# Recognition of an HPt domain-containing protein by an antibody Fv

The target is an HPt domain-containing protein from Endozoicomonas.

Target sequence: MIDLGNLQQLTEGDAPLMKTLLDEFLNTTEEDLKCLDTAVEHEKSSEIASLAHRIKGSSMIVGASQLIQLTTELEEAGKQAENDKFSALLSDIRKCYNGVSEAIRNL

Starting Fv, numbered sequentially along each chain: VH: QITLKESGPTLVKPTQTLTLTCTVSGFSVRVLDVHWIRQPPGKALEWLGVIGLLRGTSYNAAFMSRLTITKDNSKNQVVLTMNNMDPVDTATYYCARLFFFPFREIYWGQGTLVTVSS VL: DIQMTQSPSSLSASVGDRVTITCKASQDVELELAWYQQKPGKAPKLLIYDAKKLETGVPDRFSGSGYGTDFTFTISSLQPEDIATYFCQQLRDPPLTFGQGTKLEIK

Every statement about binding rests on a prediction of the interface, with structures and outcomes alike computed rather than measured.

## Charged and nonpolar contacts of the VH loops

With VH R104K, the predicted association of this binder with the target seems to deteriorate. Arg104, in CDR-H3, lies against target Thr28 and forms a salt bridge with target Asp32, despite the nearby positive charge of target Arg54. Lysine keeps the charge but trades the broad guanidinium group for a compact amine. The variant cannot be placed reliably on the target, which suggests that positive charge alone is not enough here. Arginine stays.

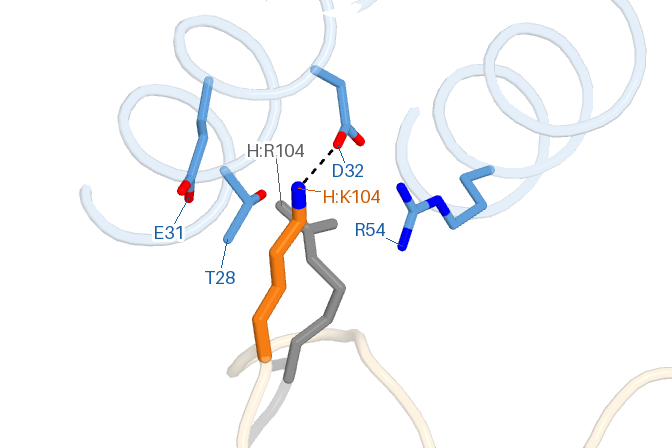
VH R104K is shown beside target Thr28, Glu31, Asp32 and Arg54, with the old side chain gray, the new one orange and target residues blue. Only one of the repeated predictions is pictured each time, with dashes for its possible hydrogen bonds; only those that persist from model to model count as bonds in the text.

When VH L54K/VL R92Q is introduced, the modeled complex is about as tight as before. VH Leu54, in CDR-H2, rests on target Leu10, while VL Arg92, in CDR-L3, only grazes target His53. Neither replacement keeps a lasting contact. New packing of VH Arg30 on target Thr11 and of VL Leu31 on target Arg54 may offset the loss. Neither swap is kept.

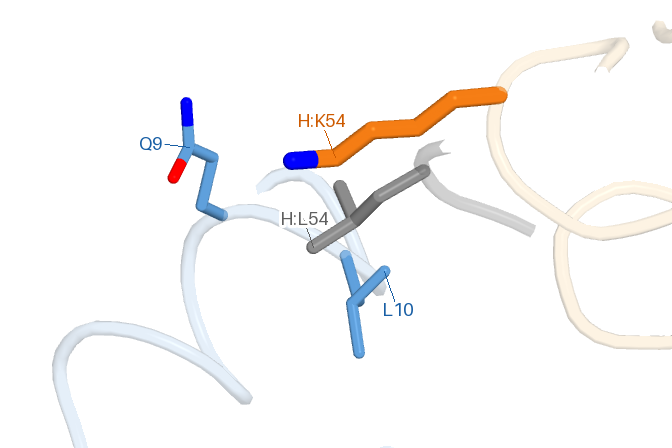
VH L54K is shown with target Gln9 and Leu10.

What is modeled in this case is VH F27Y/VL D50R, and it appears to impair binding severely. VH Phe27, in CDR-H1, lies against target Leu17 and Thr20, and VL Asp50, in CDR-L2, pairs with target Arg54. The variant yields no trustworthy pose. Turning a salt bridge into a meeting of arginines is a plausible cause, but the hydroxyl added at a largely nonpolar contact could also contribute. The parent sequence is unchanged.

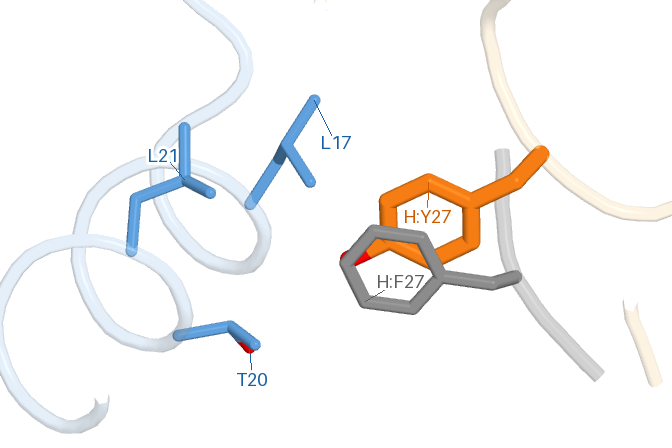
VH F27Y is shown with target Leu17, Thr20 and Leu21.

## CDR-L1, CDR-H3 and the surroundings of target Arg54

With VL L31F, the predicted association seems to improve. Leu31, in CDR-L1, touches target Glu47, whereas phenylalanine spreads over Ser50, Leu51 and Arg54 of the same target helix. The broad ring probably covers this surface better. VL Tyr67, in the framework, also gains a hydrogen bond to target Ser50, although VH Leu54 leaves target Leu10 and VL Lys52 loses its salt bridge to target Glu47. This variant becomes the parent sequence.

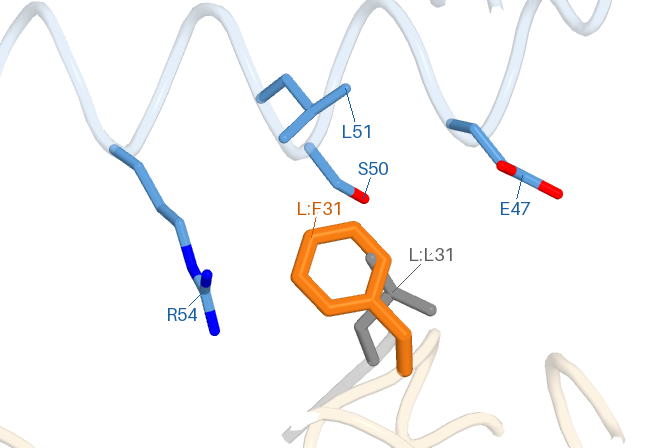
VL L31F is shown with target Glu47, Ser50, Leu51 and Arg54.

When VH F99P/E105N is introduced, the complex is predicted to be tighter. Neither CDR-H3 position holds a steady contact with the target before or after, and the shift of VL Phe31 from target Arg54 toward Glu47 does not explain the gain. Proline may restrain the loop, and removing a negative charge may suit the acidic target surface nearby. The effects cannot be separated, and both swaps are carried forward.

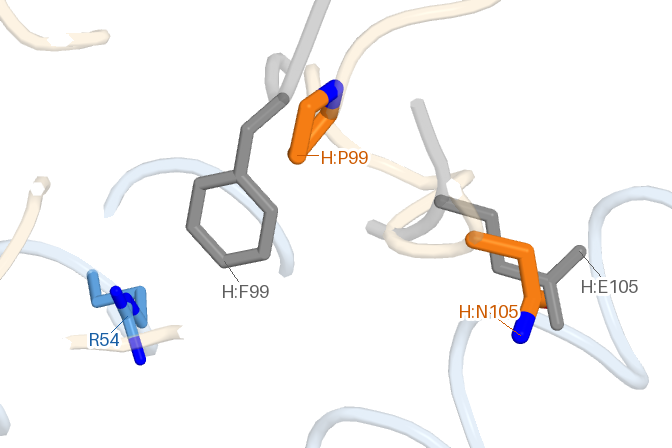
VH F99P/E105N is shown with target Arg54.

Modeled here is VH R104S/VL K53F, which appears to impair binding greatly. In the parent sequence, VH Arg104 now bridges to target Glu31 and Asp32, and VL Lys53, in CDR-L2, also pairs with that glutamate. No dependable pose emerges for the variant. Neither serine nor phenylalanine can form a salt bridge, so this acidic patch is probably left poorly matched. Both swaps are dropped.

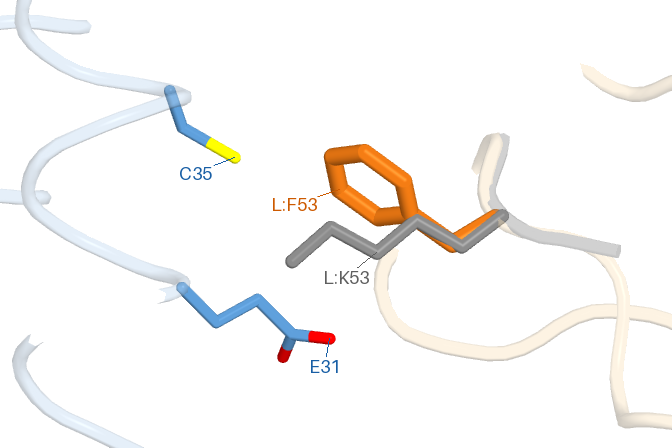
VL K53F is shown with target Glu31 and Cys35, the variant being laid onto the earlier design's pose.

With VH R104S/VL D50E, the computed association seems to deteriorate sharply. VH Ser104 merely brushes target Arg54, giving up arginine's packing on target Thr28 and its salt bridges to the acidic patch. VL Glu50 preserves the pairing with target Arg54, but VL Glu32 loses its own, and VL Phe31 leaves target Glu47 and Leu51. The short serine, the longer acid or both could be responsible. The parent sequence stands.

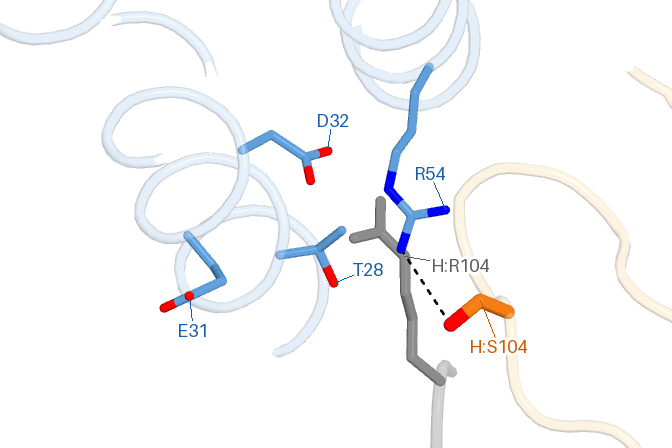
VH R104S is shown with target Thr28, Glu31, Asp32 and Arg54.

When VH P102K/VL E30H is introduced, the predicted complex is weaker. VH Pro102, in CDR-H3, sits against target Glu24, while lysine finds no steady partner. In CDR-L1, histidine keeps the hydrogen bond that VL Glu30 makes to target Ser50. VH Arg104 also loses its bridge to target Asp32, so removing the proline may unsettle the loop, though neither swap is tested alone. Neither is retained.

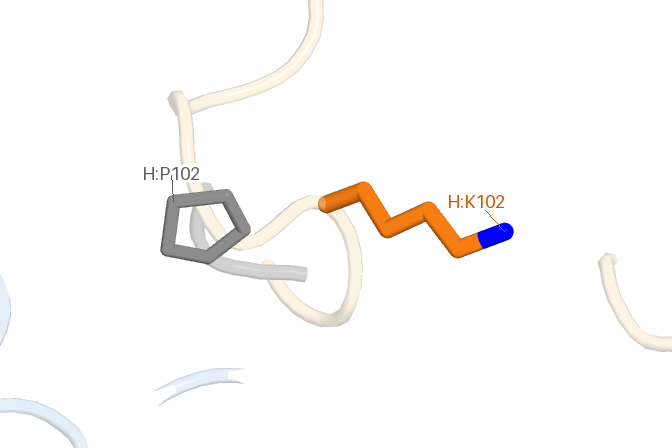
VH P102K is shown with the old binder laid onto the new pose and no target residue close enough to draw.

The swap modeled next is VL E32Y, and it appears to enhance binding greatly. Glu32, in CDR-L1, forms a salt bridge with target Arg54, whereas tyrosine only skims that residue and target Ser50. So light a contact hardly explains the gain, which may come through the neighbors: VL Phe31 moves back onto target Arg54, and VL Lys52 recovers its bridge to target Glu47. Since VL Asp50 already pairs with the arginine, another acid may be unnecessary. Tyrosine enters the parent sequence.

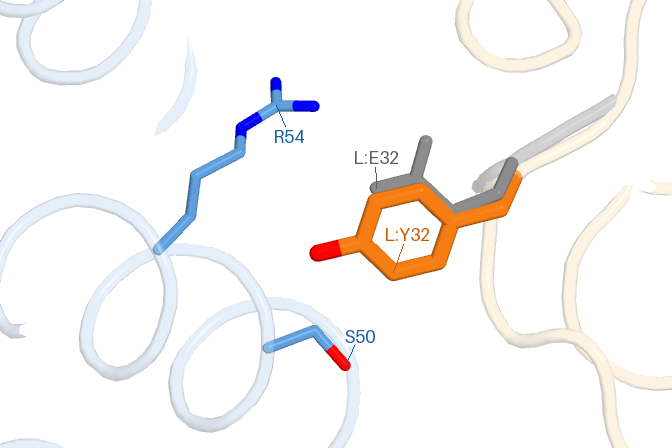
VL E32Y is shown with target Ser50 and Arg54.

## CDR-H1, CDR-H3 and the target's nonpolar patch

With VH V34I/L98T, the modeled association seems to improve. These positions, in CDR-H1 and CDR-H3 respectively, make no sustained contact with the target in either form. Elsewhere, VH Leu54 settles against target Leu10 and Ile61, and VH Phe100 reaches target Leu21, while VH Phe103 leaves target Glu24. The swaps may act indirectly, adjusting how the loops present their nonpolar side chains. They are carried forward together.

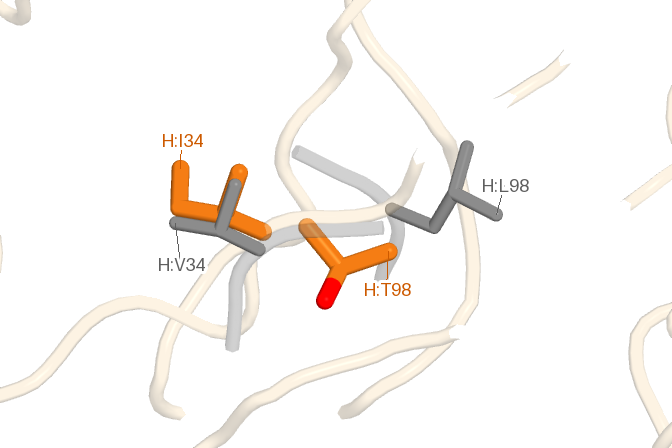
VH V34I/L98T is shown with no target residue close enough to draw.

When VH F101N is introduced, the complex is predicted to be far weaker. Phe101, in CDR-H3, nestles among target Leu21, Glu24, Phe25, Ser58 and Ile61, and its backbone hydrogen-bonds to that glutamate. Asparagine offers only a hydrogen bond to target Ser58, and neighboring VH Pro102 comes away from target Thr28 and Arg54. A small polar group apparently cannot replace a ring that spans the helices. Phenylalanine stays.

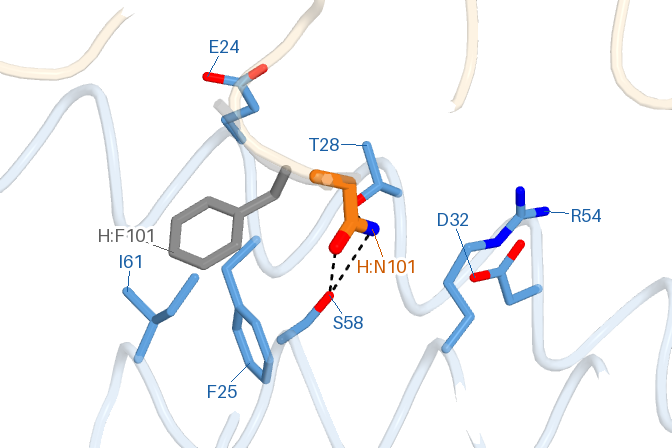
VH F101N is shown with target Glu24, Phe25, Thr28, Asp32, Arg54, Ser58 and Ile61.

What is modeled in this variant is VH R30F, and it appears to impair binding severely. Arg30, in CDR-H1, hydrogen-bonds to the backbone of target Leu10 and makes both packing contact and a salt bridge with Glu12 in a target loop. Phenylalanine simply leans on target Leu10, while VH Leu54 loses its hold on target Leu10 and Ile61. The ring cannot donate the hydrogen bond and may also disturb the adjacent packing. The swap is discarded.

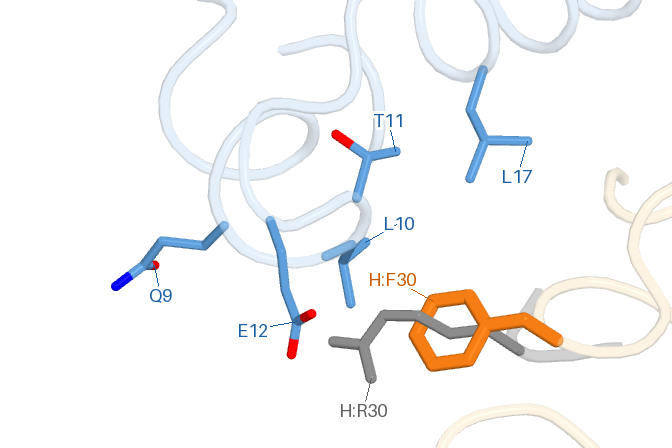
VH R30F is shown with target Gln9, Leu10, Thr11, Glu12 and Leu17.

With VH V31M/VL E30S, the predicted association seems to deteriorate greatly. In CDR-H1, methionine keeps valine's contacts with target Leu17 and Leu21 and extends to target Leu10 and Thr11. VL Ser30 preserves the hydrogen bond to target Ser50. These contacts do not explain the decline. The longer methionine might shift the fit, since VH Pro102 leaves target Thr28, but a cost from the serine cannot be excluded. Neither swap is kept.

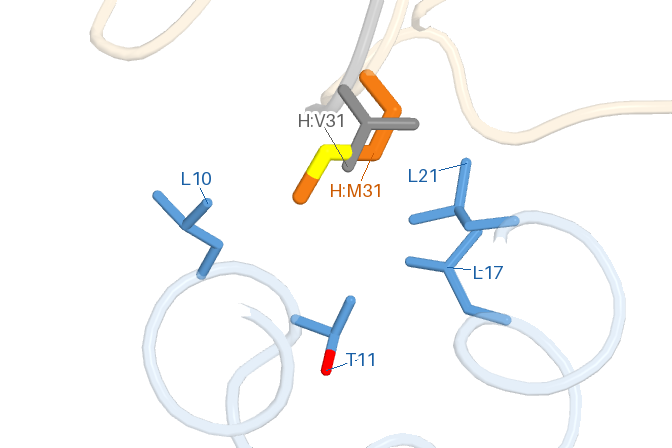
VH V31M is shown with target Leu10, Thr11, Leu17 and Leu21.

When VH R30Q is introduced, the computed strength of the complex is essentially no different. Glutamine gives up the packing and salt bridge with target Glu12 but keeps the hydrogen bond to the backbone of target Leu10. Set beside the phenylalanine variant, this suggests that a flexible hydrogen-bond donor matters more here than a charge. The parent sequence retains arginine.

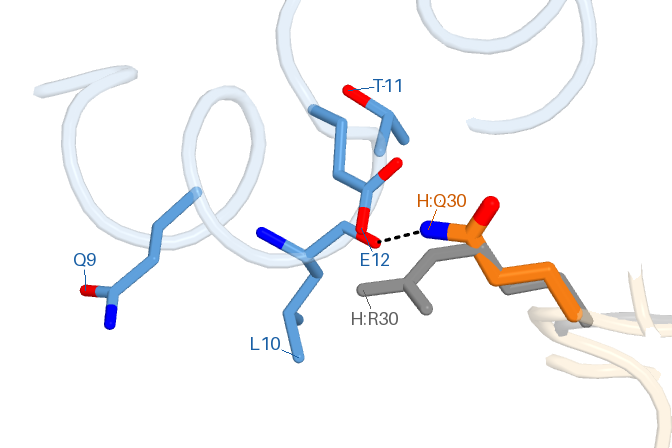
VH R30Q is shown with target Gln9, Leu10, Thr11 and Glu12.

Modeled here is VH F101Q, which appears to impair binding. Glutamine abandons the ring's site around target Leu21, Phe25 and Ile61, lying instead against target Thr28 and Arg54 and hydrogen-bonding to target Asp32. As with asparagine, a new polar contact does not seem to repay the lost nonpolar packing. The swap is not adopted.

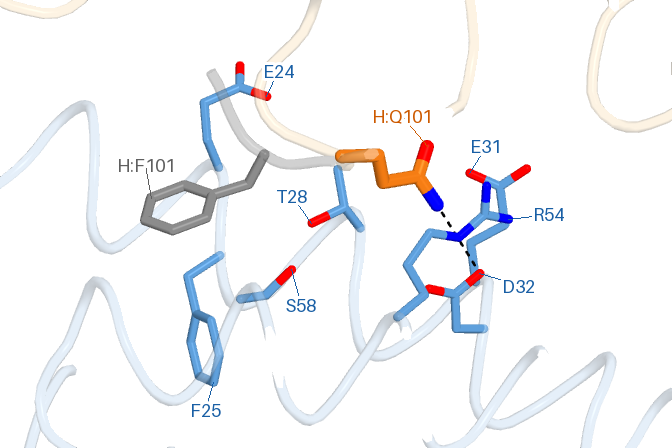
VH F101Q is shown with target Glu24, Phe25, Thr28, Glu31, Asp32, Arg54 and Ser58.

## The target's acidic patch and its neighbors

With VH R104Q, the predicted association seems to hold. Arginine packs against target Thr28 and bridges to target Glu31 and Asp32, whereas glutamine makes only glancing contact with target Glu31 and Arg54. Relief of repulsion from Arg54 may balance the lost attraction, particularly as VL Lys53 pairs with both acids in this parent sequence. The earlier lysine and serine variants arise in other backgrounds, so they do not establish that arginine is essential. It nevertheless stays.

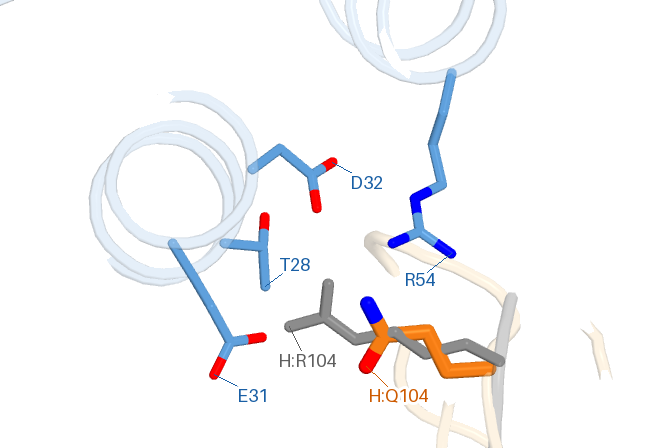
VH R104Q is shown with target Thr28, Glu31, Asp32 and Arg54.

When VH F100Y/VL K53R is introduced, the modeled complex is much weaker. VL Arg53 reproduces lysine's salt bridges to target Glu31 and Asp32 and its contact with target Cys35. In CDR-H3, VH Tyr100 stays on target Ile61 but moves from target Leu21 to Leu10, and its backbone no longer bonds to target Glu24. VH Arg30 and Leu54 both lose their contacts with target Leu10. This points toward the added hydroxyl disrupting the nonpolar patch, although the paired swaps leave that unproven. Both are set aside.

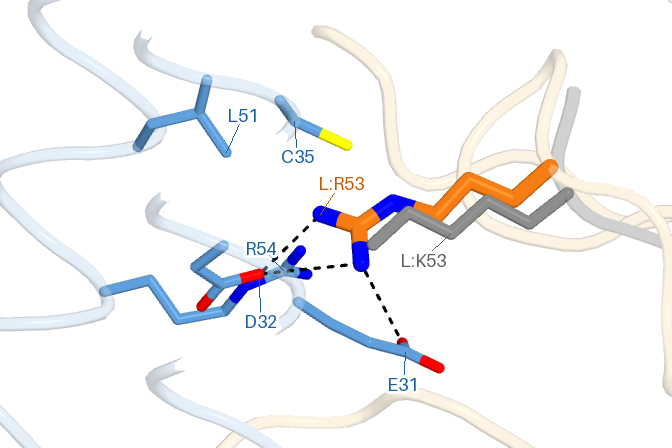
VL K53R is shown with target Glu31, Asp32, Cys35, Leu51 and Arg54.

## The interface as a whole

The best design carries VH V34I/L98T/F99P/E105N and VL L31F/E32Y, and is predicted to bind far better than the starting Fv.

Final sequence: VH: QITLKESGPTLVKPTQTLTLTCTVSGFSVRVLDIHWIRQPPGKALEWLGVIGLLRGTSYNAAFMSRLTITKDNSKNQVVLTMNNMDPVDTATYYCARTPFFPFRNIYWGQGTLVTVSS VL: DIQMTQSPSSLSASVGDRVTITCKASQDVEFYLAWYQQKPGKAPKLLIYDAKKLETGVPDRFSGSGYGTDFTFTISSLQPEDIATYFCQQLRDPPLTFGQGTKLEIK

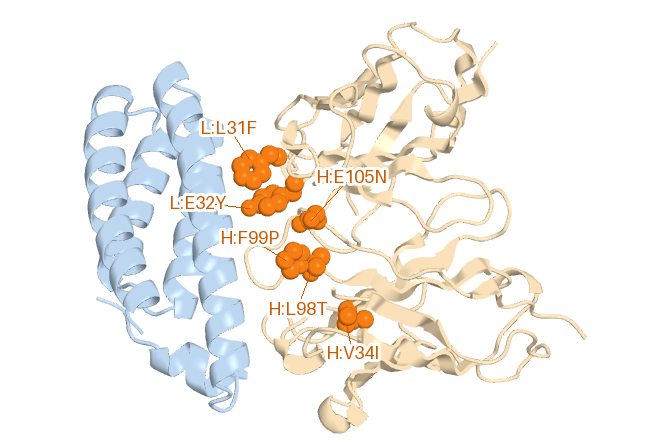
The whole final complex is shown with the target pale blue, the binder pale orange and the side chains that differ from the start as orange spheres.

The predictions favor a binder that covers target Leu10, Leu17, Leu21, Phe25 and Ile61 with nonpolar side chains. VH Phe101 has the clearest support, accompanied by VH Phe27, Val31, Leu53, Leu54 and Phe100. At the edge of this patch, VH position 30 suits a donor to the backbone of target Leu10, either arginine or glutamine.

Around target Ser50 and Arg54, they favor aromatic residues at VL positions 31 and 32, with VL Asp50 supplying the countercharge. VL Lys53 meets target Glu31 and Asp32, and in that setting VH position 104 accepts arginine or glutamine. The VH pairs Pro99 with Asn105 and Ile34 with Thr98 are favored even without steady target contact.

The predictions argue against polar amides at VH position 101, phenylalanine at VH position 30 and, at least in the starting background, lysine at VH position 104. With less certainty, because the swaps come in pairs, they also disfavor reversing the charge of VL Asp50, stripping the acidic patch of its partners, replacing VH Pro102 with lysine, and enlarging VH Val31 or Phe100.